Editing an antibody Fv against a DUF7662 domain

A leucine on a short helical turn between two strands is the landmark of this site, with a serine and a proline just before it. The target is a DUF7662 domain-containing protein from Hyphomicrobiales, possibly just one domain of it, and the binder is an antibody Fv. Every structure and binding outcome here comes from a model's prediction, and none is measured experimentally.

Target: MATYEMLTHYLAGRRENELILSLDKIEEIIGSPLPVTARKRPQYWANVVKDEQRSPPNRAARKAGYQAFLIPSLQQVRFLKSQN

Starting Fv: VH: EVQLQESGPSLVKPSQTLSLTCSVTGDSVTNHDWSWIRKFPGNKLEYMGYISSSGKTNYHPSLKSRISITRDTSKNQYYLQLNSVTTEDTATYYCASINGDVWGAGTTVTVSS VL: DIVLTQSPATLSVTPGDSVSLSCRASQSVDSLLHWYQQKSHESPRLLIKYANILQSGIPSRFSGSGSGTDFTLSINSVETEDFGMYFCQQIMELPLTFGGGTKLEIK

Folding the sequences together gives this model.
């Protein structure tokens, strides 16, 4: 399985409307370190531009039905269930 | 339900170390991220720093040389240590969850000779 | 550091009035802004997180709006228990910072 598919599987097993994970916990889930951009740039997680500019973690969260929002100060990501 | 309570001295002399304890009930201290916040006379709030569930710390840059936040899992507590205090450290000190939804009652510490 | 400027410093109102409290950031904090209430002799109480998410147990007369640099806490029909201090907090960037507060007091 690709590393980011492990994030998708983790999130798909959750029922919470809101889930907050530390970046360290996300690295545990995917089995590899996150790039510096993932720790510093909100757009790496919550891309508001065209789909082709989305990062692998953004796509992985969206596959599981979550929007993702980086909290850089706390090194956390907020996952919210998408409203389809 | 998670509850927090600060304890420690109400009076500390200048140049000494201020040590405060936050007792956590209702959940394990390792399951959340915890912070220390203080309110100065005049209602100014300052975020002092935090300790994550994995034990990583982050401190306000102005305090970094003299602050330490630690925890003790066996006692279900986390701690503030602030070295070399001055009268400017007189404040009400709060422990709180990092997201701000749970706060202790606060403890007033006066730094005076 | 991100400076949060709250205005007005003091707001005197009669119960039943509707009010808006301002918080302005020195640079964008996106929606990473929280609002707290602190009454005399109490600890702060989280009202709104992420600019507009009303917290459980907080009356629906409270609401938040804004993003980027300009944020508003609104209280529709102020009640006597609402008097006290209101603080905004940004969590976008370290160090985490609070605004200077707005005192809501009875006229």
């Amino acid at each position: 399985m690709a590393t980011y598919e492990m994030l998708t599987h983790y999130l798909a097993g959750r029922r919470e409307n809101e889930l907050i994970l530390s970046l360290d916990k996300i690295e545990e889930i995917i089995g590899s370190p996150l790039p510096v951009t993932a720790r510093k740039r909100p757009q790496y997680w919550a891309n508001v531009v065209k789909d082709e500019q989305r990062s692998p973690p953004n796509r992985a969260a969206r596959k599981a039905g979550y929007q993702a929002f980086l909290i850089p100060s706390l090194q956390q990501v907020r996952f919210l269930k998408s409203q389809n | 339900e998670v509850q927090l309570q600060e304890s420690g001295p109400s009076l500390v002399k200048p140049s000494q170390t201020l040590s405060l304890t936050c007792s956590v009930t209702g959940d394990s201290v390792t399951n959340h991220d915890w912070s220390w916040i203080r309110k100065f006379p005049g209602n100014k709030l300052e975020y002092m720093g935090y300790i994550s569930s994995s034990g990583k710390t982050n401190y306000h840059p102005s305090l970094k040389s003299r602050i330490s936040i630690t925890r003790d899992t066996s006692k279900n507590q986390y701690y503030l240590q602030l070295n070399s205090v001055t009268t400017e450290d007189t404040a009400t000190y709060y422990c709180a969850s990092i997201n701000g939804d749970v706060w202790g009652a606060g403890t007033t510490v006066t730094v005076s000779s | 550091d991100i400076v949060l400027t709250q205005s007005p410093a003091t707001l005197s109102v009669t119960p039943g009035d509707s009010v808006s409290l301002s918080c302005r950031a020195s640079q964008s904090v996106d929606s990473l802004l929280h609002w707290y209430q602190q009454k005399s002799h109490e600890s702060p109480r989280l009202l709104i997180k992420y600019a507009n998410i009303l917290q459980s147990g907080i009356p629906s007369r409270f609401s938040g709006s804004g993003s980027g640099t300009d944020f508003t806490l609104s209280i529709n029909s102020v009640e006597t228990e609402d008097f006290g201090m209101y603080f905004c907090q940004q969590i976008m960037e370290l160090p985490l910072t609070f605004g200077g507060g707005t005192k809501l007091e009875i006229k």

Numbering runs sequentially along each chain. Antibody residues are marked heavy or light, and unmarked residues belong to the target. At the start, heavy Y50 and heavy I98 lie against that leucine, L74, while light L32, Y50 and I91 gather around I71. Heavy K56 pairs with D24, and light K49 with E18. Each mutant is compared with the template, the best design so far, which begins as the starting Fv.

The first mutant is light I91L, in CDR-L3, where the isoleucine rests on I71 and makes a backbone hydrogen bond to S73. Predicted binding is about the same, and the template stays. Leucine keeps the hydrogen bond and loses the I71 contact, so that bit of packing seems dispensable.

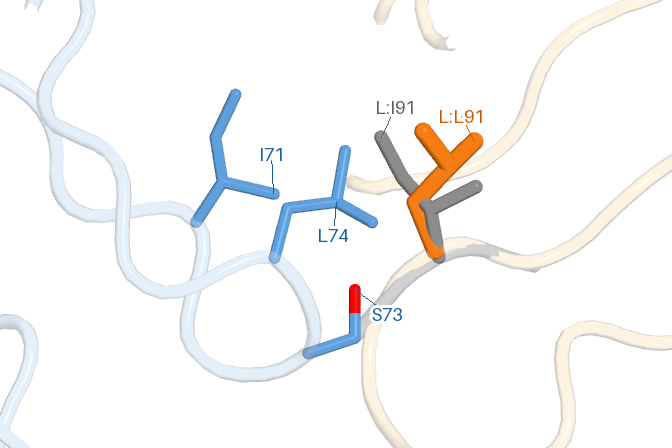
Light I91L beside I71, S73 and L74, with the old side chain gray, the new one orange and target residues blue. In every panel, a dashed line is a polar contact in that particular model; the discussion ignores those that don't recur across predictions.

Next comes light I91L + L96F. Light I91 has the contacts just described, and light L96 only grazes S73 and L74. The pair is predicted to diminish binding, and the model cannot place the Fv reliably. Since light I91L alone is neutral, the phenylalanine probably fits poorly among these particular neighbors.

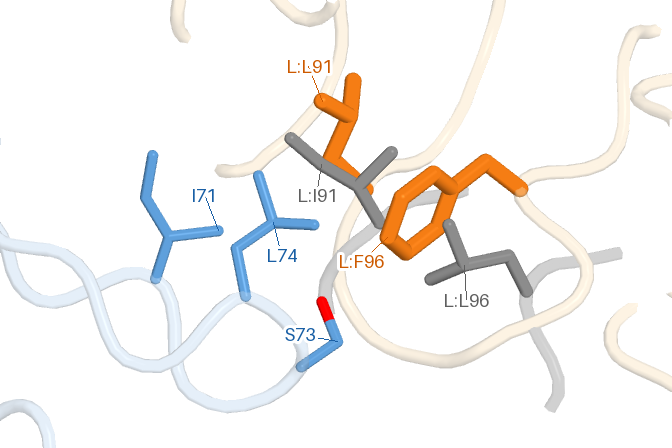
Light I91L + L96F near I71, S73 and L74.

Heavy N99T + light I91L pairs the same swap beside I71 and S73 with one in CDR-H3, where the asparagine has no lasting target contact. Predicted binding hardly moves. The threonine does not engage the target either, and light L91 again keeps just its bond to S73.

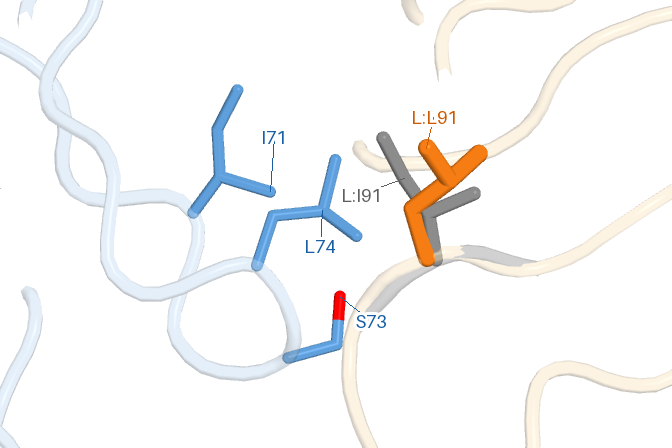
Light I91L, from the mutant that also carries heavy N99T, with I71, S73 and L74.

Light D30F + I91L adds a CDR-L1 edit to the swap at the I71 and S73 contact. The old aspartate touches nothing consistently. Predicted binding is stronger, and both edits enter the template. Light F30 settles on P42 and Q43, light L91 keeps its S73 bond, and light M92 gains packing on P42 and a backbone-to-backbone hydrogen bond with S73. With light I91L neutral alone, the likely contributor is the phenylalanine, whose flat face suits a proline ring.

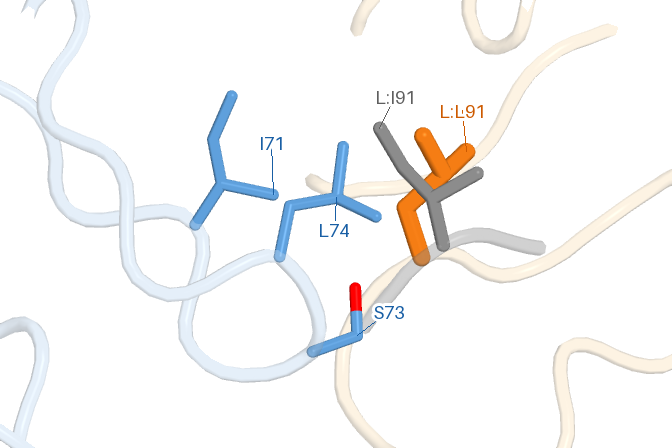
Light I91L, from the mutant that also carries light D30F, with I71, S73 and L74.

Heavy N99T is now tested alone, with the asparagine still making no steady contact. The model predicts essentially unchanged binding, and the edit is left out. In this pose, threonine has no partner either.

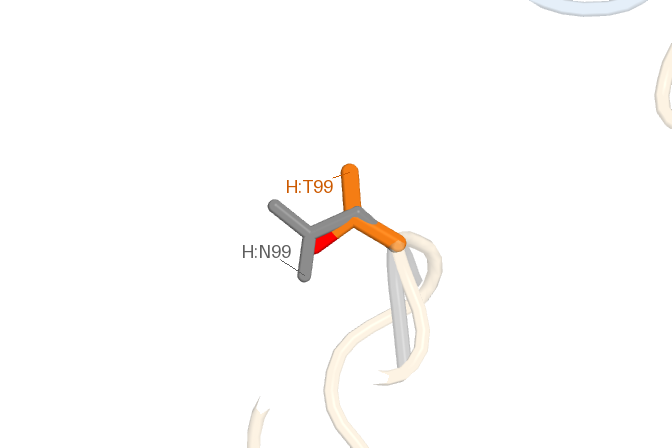
Heavy N99T, with no target residue near enough to draw.

In heavy D33Y + light K49R, the CDR-H1 aspartate being replaced hydrogen-bonds to Q76, and the framework lysine by now only brushes E18. Predicted binding stays level, so neither edit is kept. Heavy Y33 lies against L74 and Q76, and heavy Y50 gains a bond to the S73 backbone. Light R49 forms a salt bridge with E18 but comes close to the similarly charged R78, and light F30 loses Q43. Gains and losses may simply cancel.

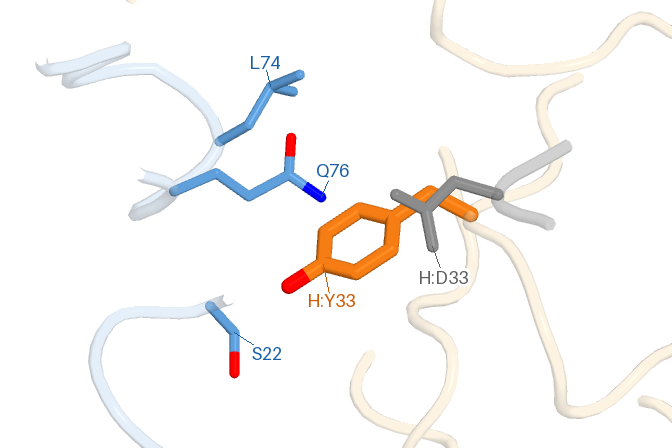
Heavy D33Y with S22, L74 and Q76.

Light E93Q removes the charge from a CDR-L3 residue that just skims S73. It makes no appreciable difference to predicted binding and is dropped. Glutamine skims S73 too, suggesting the charge matters little here.

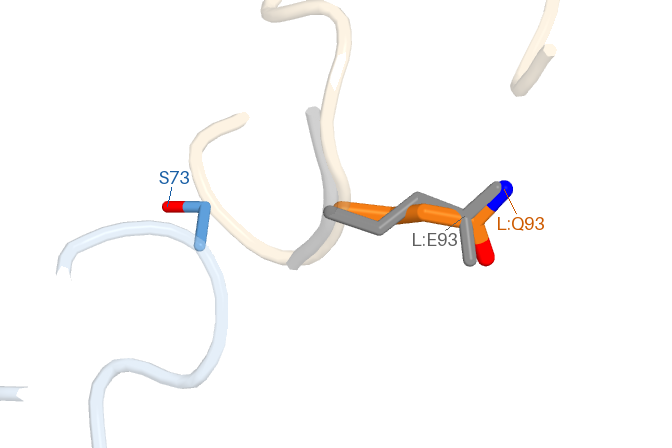
Light E93Q next to S73.

Light F30Y adds a hydroxyl to the ring lying on P42 and Q43. Predicted binding is comparable, and phenylalanine stays. Tyrosine covers the same residues, so the hydroxyl apparently adds nothing.

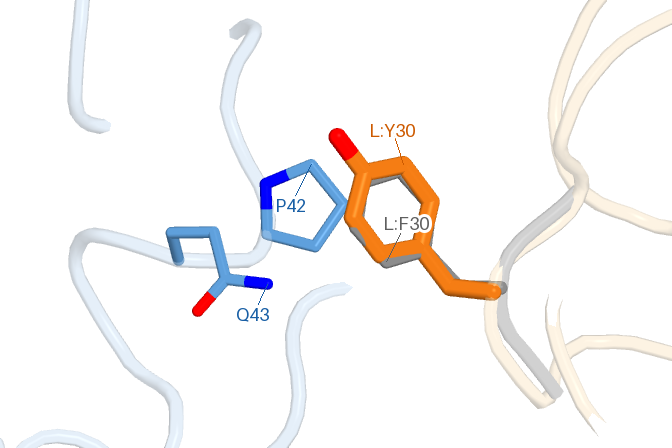
Light F30Y with P42 and Q43.

Light L32Y replaces the CDR-L1 leucine that sits against I71. This is predicted to diminish binding sharply. No dependable pose emerges, so there are no new contacts to inspect, but a rigid ring plausibly needs more room than this spot offers.

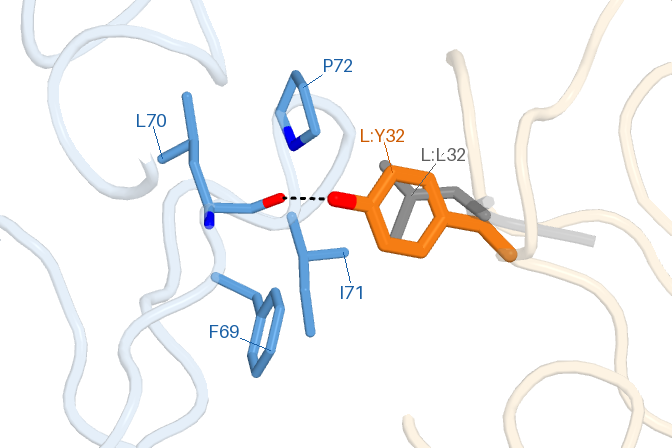
Light L32Y beside F69, L70, I71 and P72.

Heavy D33K + light Y50R puts positive charges in place of the aspartate bonded to Q76 and the CDR-L2 tyrosine lying on I71 and R78. Predicted binding is far weaker, and the pose is uncertain. Repulsion from R78 and the loss of the tyrosine's packing are both reasonable suspects, though the edits cannot be separated.

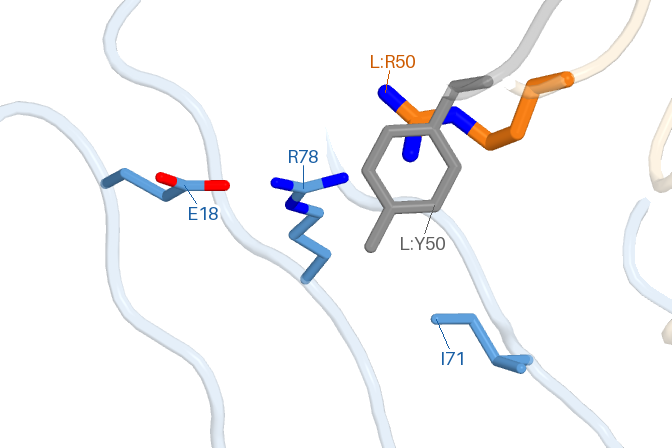
Light Y50R with E18, I71 and R78.

Light L32W + Y50Q changes the leucine on I71 together with the tyrosine on I71 and R78. The prediction is for much weaker binding, again without a trustworthy pose. Tryptophan may crowd the site as tyrosine seems to at light 32, while glutamine gives up an aromatic surface. Either could be responsible.

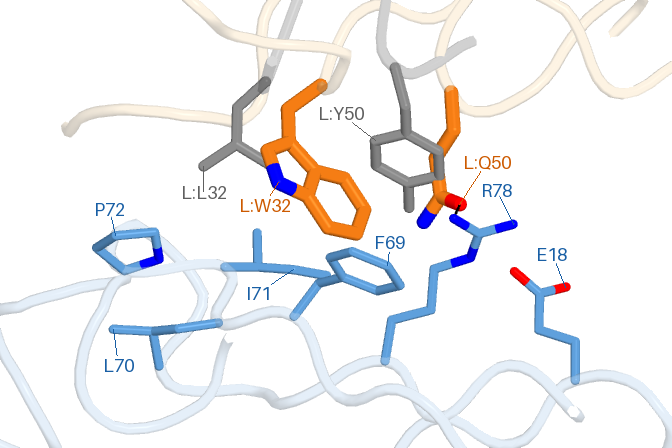
Light L32W + Y50Q with E18, F69, L70, I71, P72 and R78.

Light L32Y + E93N again alters the leucine against I71, along with the glutamate at the edge of S73. Predicted binding is far weaker, and the model finds no convincing placement. Light L32Y does this alone, so there is no need to blame the asparagine.

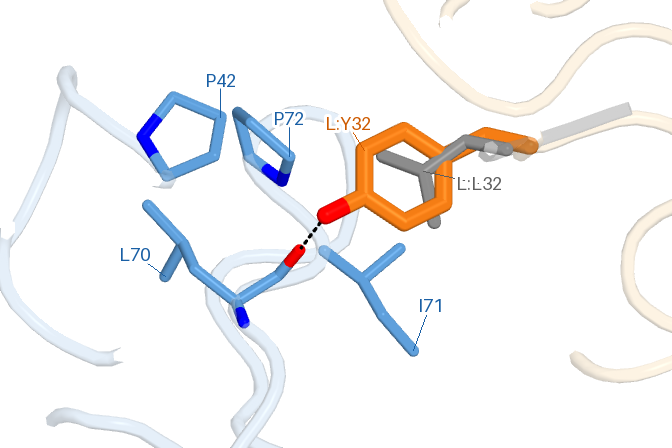
Light L32Y, from the mutant that also carries light E93N, with P42, L70, I71 and P72.

Heavy I98S + light Y50N shrinks the CDR-H3 isoleucine on L74 and the tyrosine on I71 and R78. The combination is predicted to diminish binding, and the template stands. Heavy S98 still meets L74 and light L32 picks up P72, but light N50 hardly reaches F69 and R78. Like charges also draw together, heavy D101 with E18 and light K49 with R78. Lost ring packing is a plausible cause, though it is not isolated.

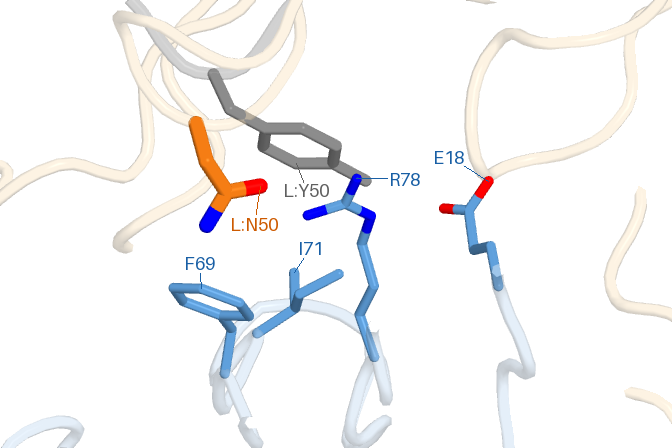
Light Y50N with E18, F69, I71 and R78.

Heavy D101S + light F30D removes a CDR-H3 aspartate with no steady contact and reverts the phenylalanine on P42 and Q43. Predicted binding is roughly unchanged, and neither edit is adopted. Heavy S101 finds no partner, and light D30 only grazes P42. The contacts do not explain why losing the ring costs so little. Either the serine compensates, or the ring matters less than its earlier gain suggests.

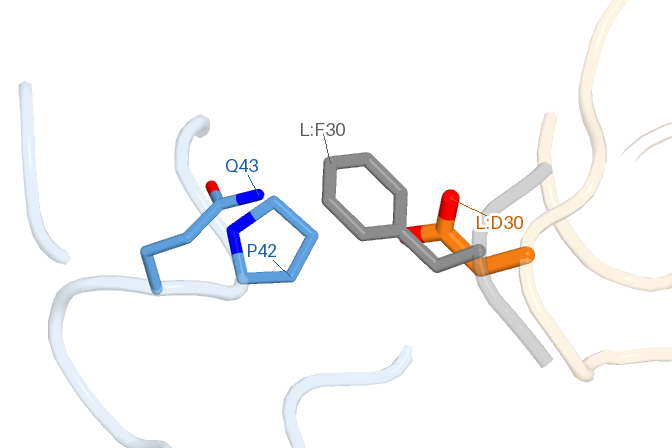
Light F30D with P42 and Q43.

Heavy I98S + heavy N99T + light S31I changes the isoleucine on L74 and two residues without steady contacts, the CDR-H3 asparagine and a CDR-L1 serine. Together they are predicted to boost binding greatly, and all three join the template.

The Fv shifts on the target. Heavy S98 makes a backbone hydrogen bond to R78, heavy T99 lies on E18 and I20, and light I31 meets F69. Heavy D33 gains I20 and light K49 packs against E18, although heavy D101 nears the like charge of E18. Gone are the heavy D33 bond to Q76, the heavy K56 salt bridge with D24 and the light Y50 contact with I71. Broader coverage of the strands probably outweighs these losses. No single edit can take the credit: heavy N99T is neutral alone, and heavy I98S also appears in a mutant with weaker predicted binding.

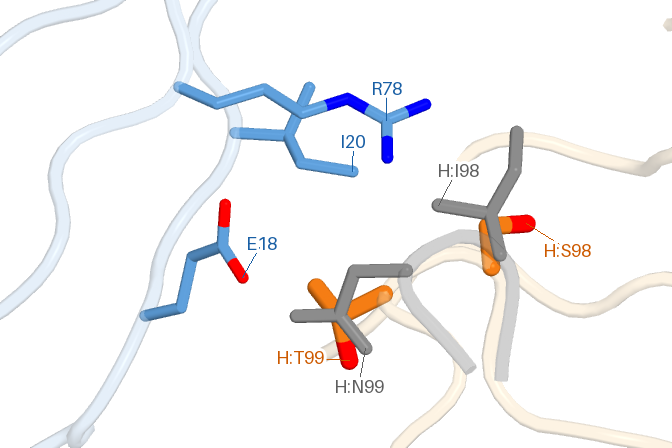
Heavy I98S + N99T with E18, I20 and R78, the old binder laid onto the new pose.

Heavy D33E lengthens the acidic side chain that now rests on I20. Predicted binding is stronger, and this becomes the template. Glutamate keeps I20 and restores the hydrogen bond to Q76, while heavy H32 gains contact with E16. The extra methylene probably supplies the reach needed in the shifted pose.

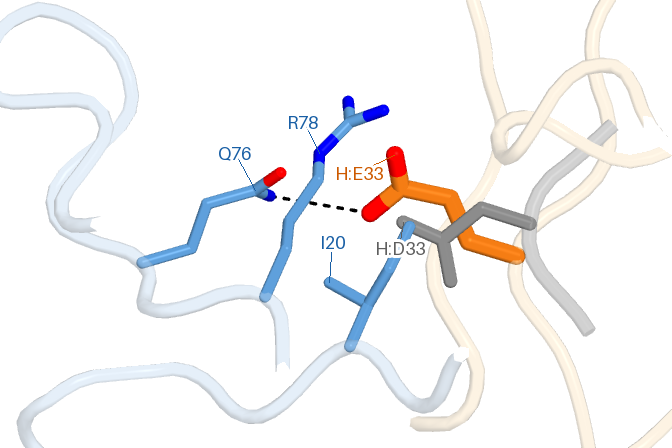
Heavy D33E with I20, Q76 and R78.

Light I31W + E93Y puts aromatics in place of the isoleucine on F69 and the glutamate skimming S73. Predicted binding is much weaker, and both are discarded. The pose moves, with light W31 on P42, Q43 and A46 instead of F69, and light Y93 still only skimming S73. Heavy Y50 bonds to the S73 backbone, heavy S98 returns to L74 and heavy T99 bonds to R78, but heavy E33 loses I20 and Q76, and heavy H32 loses E16. The added bulk, perhaps mainly the tryptophan, seems to pull the Fv out of its better placement.

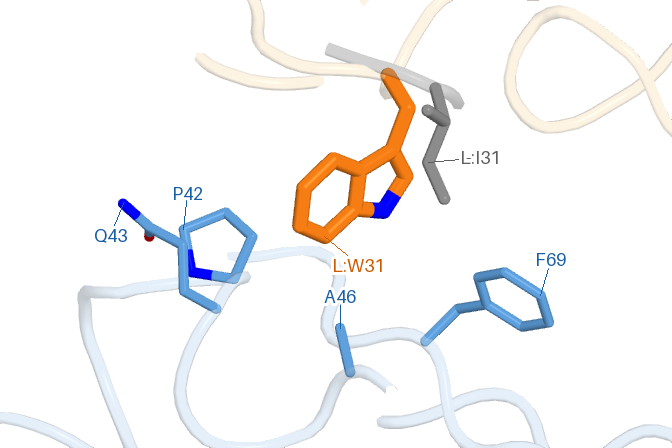
Light I31W with P42, Q43, A46 and F69.

Heavy Y50Q + light L96F replaces the CDR-H2 tyrosine on L74 and a leucine that now has no steady contact. The pair is predicted to boost binding and is carried forward. Heavy Q50 keeps L74, heavy N58 joins it, and light F96 lies against I71 and L74. Contacts lost are heavy H32 with E16, light L32 with I71 and light L94 with L74. Light L96F lowers predicted binding in the earlier background, so the shifted pose or the slimmer heavy residue may be what makes room for it here.

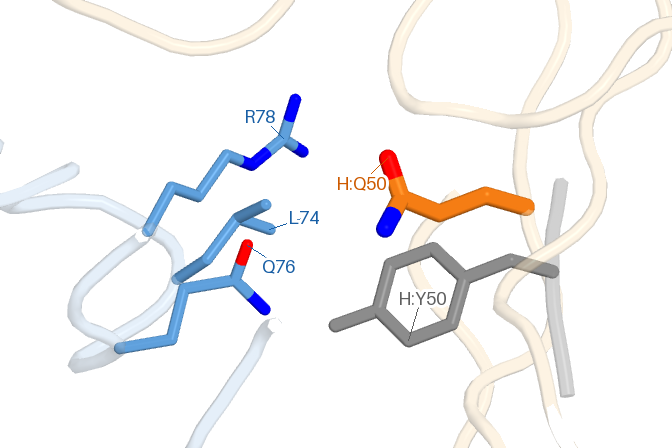
Heavy Y50Q with L74, Q76 and R78.

That mutant is the best overall, with a confidently modelled interface and far stronger predicted binding than the start. It carries heavy D33E + Y50Q + I98S + N99T and light D30F + S31I + I91L + L96F.

Final Fv: VH: EVQLQESGPSLVKPSQTLSLTCSVTGDSVTNHEWSWIRKFPGNKLEYMGQISSSGKTNYHPSLKSRISITRDTSKNQYYLQLNSVTTEDTATYYCASSTGDVWGAGTTVTVSS VL: DIVLTQSPATLSVTPGDSVSLSCRASQSVFILLHWYQQKSHESPRLLIKYANILQSGIPSRFSGSGSGTDFTLSINSVETEDFGMYFCQQLMELPFTFGGGTKLEIK

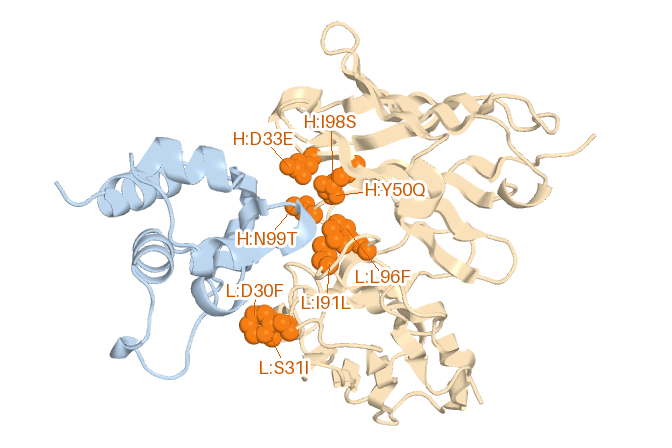
The whole final complex, with the target pale blue, the Fv pale orange and side chains that differ from the start as orange spheres.

For this target, the predictions favor nonpolar cover over I71, L74 and F69. Light F96 serves I71 and L74, with the amide side chains of heavy Q50 and N58 also against L74. Aliphatic light I31 and I53 cover F69 alongside aromatic light Y50, which also reaches L80 and hydrogen-bonds to E18. Light M92 lies on P42 and P72, and a ring at light 30 suits P42, Q43 and A46, though its benefit is less certain.

On the polar side, the favored arrangement has a glutamate at heavy 33 spanning I20 and Q76, small residues at heavy 98 and 99 against R78, E18 and I20, and a lysine at light 49 pairing with E18. Backbone hydrogen bonds tie heavy S98 to R78 and light L94 to S73. Heavy D101 remains near the like charge of E18.

The predictions argue against large aromatics at light 32. With less certainty, since these edits come only in combinations, they also disfavor replacing light Y50, placing tryptophan at light 31 and adding positive charge near R78. Edits tolerated or rejected in one pose may behave differently once the Fv shifts or their neighbors change.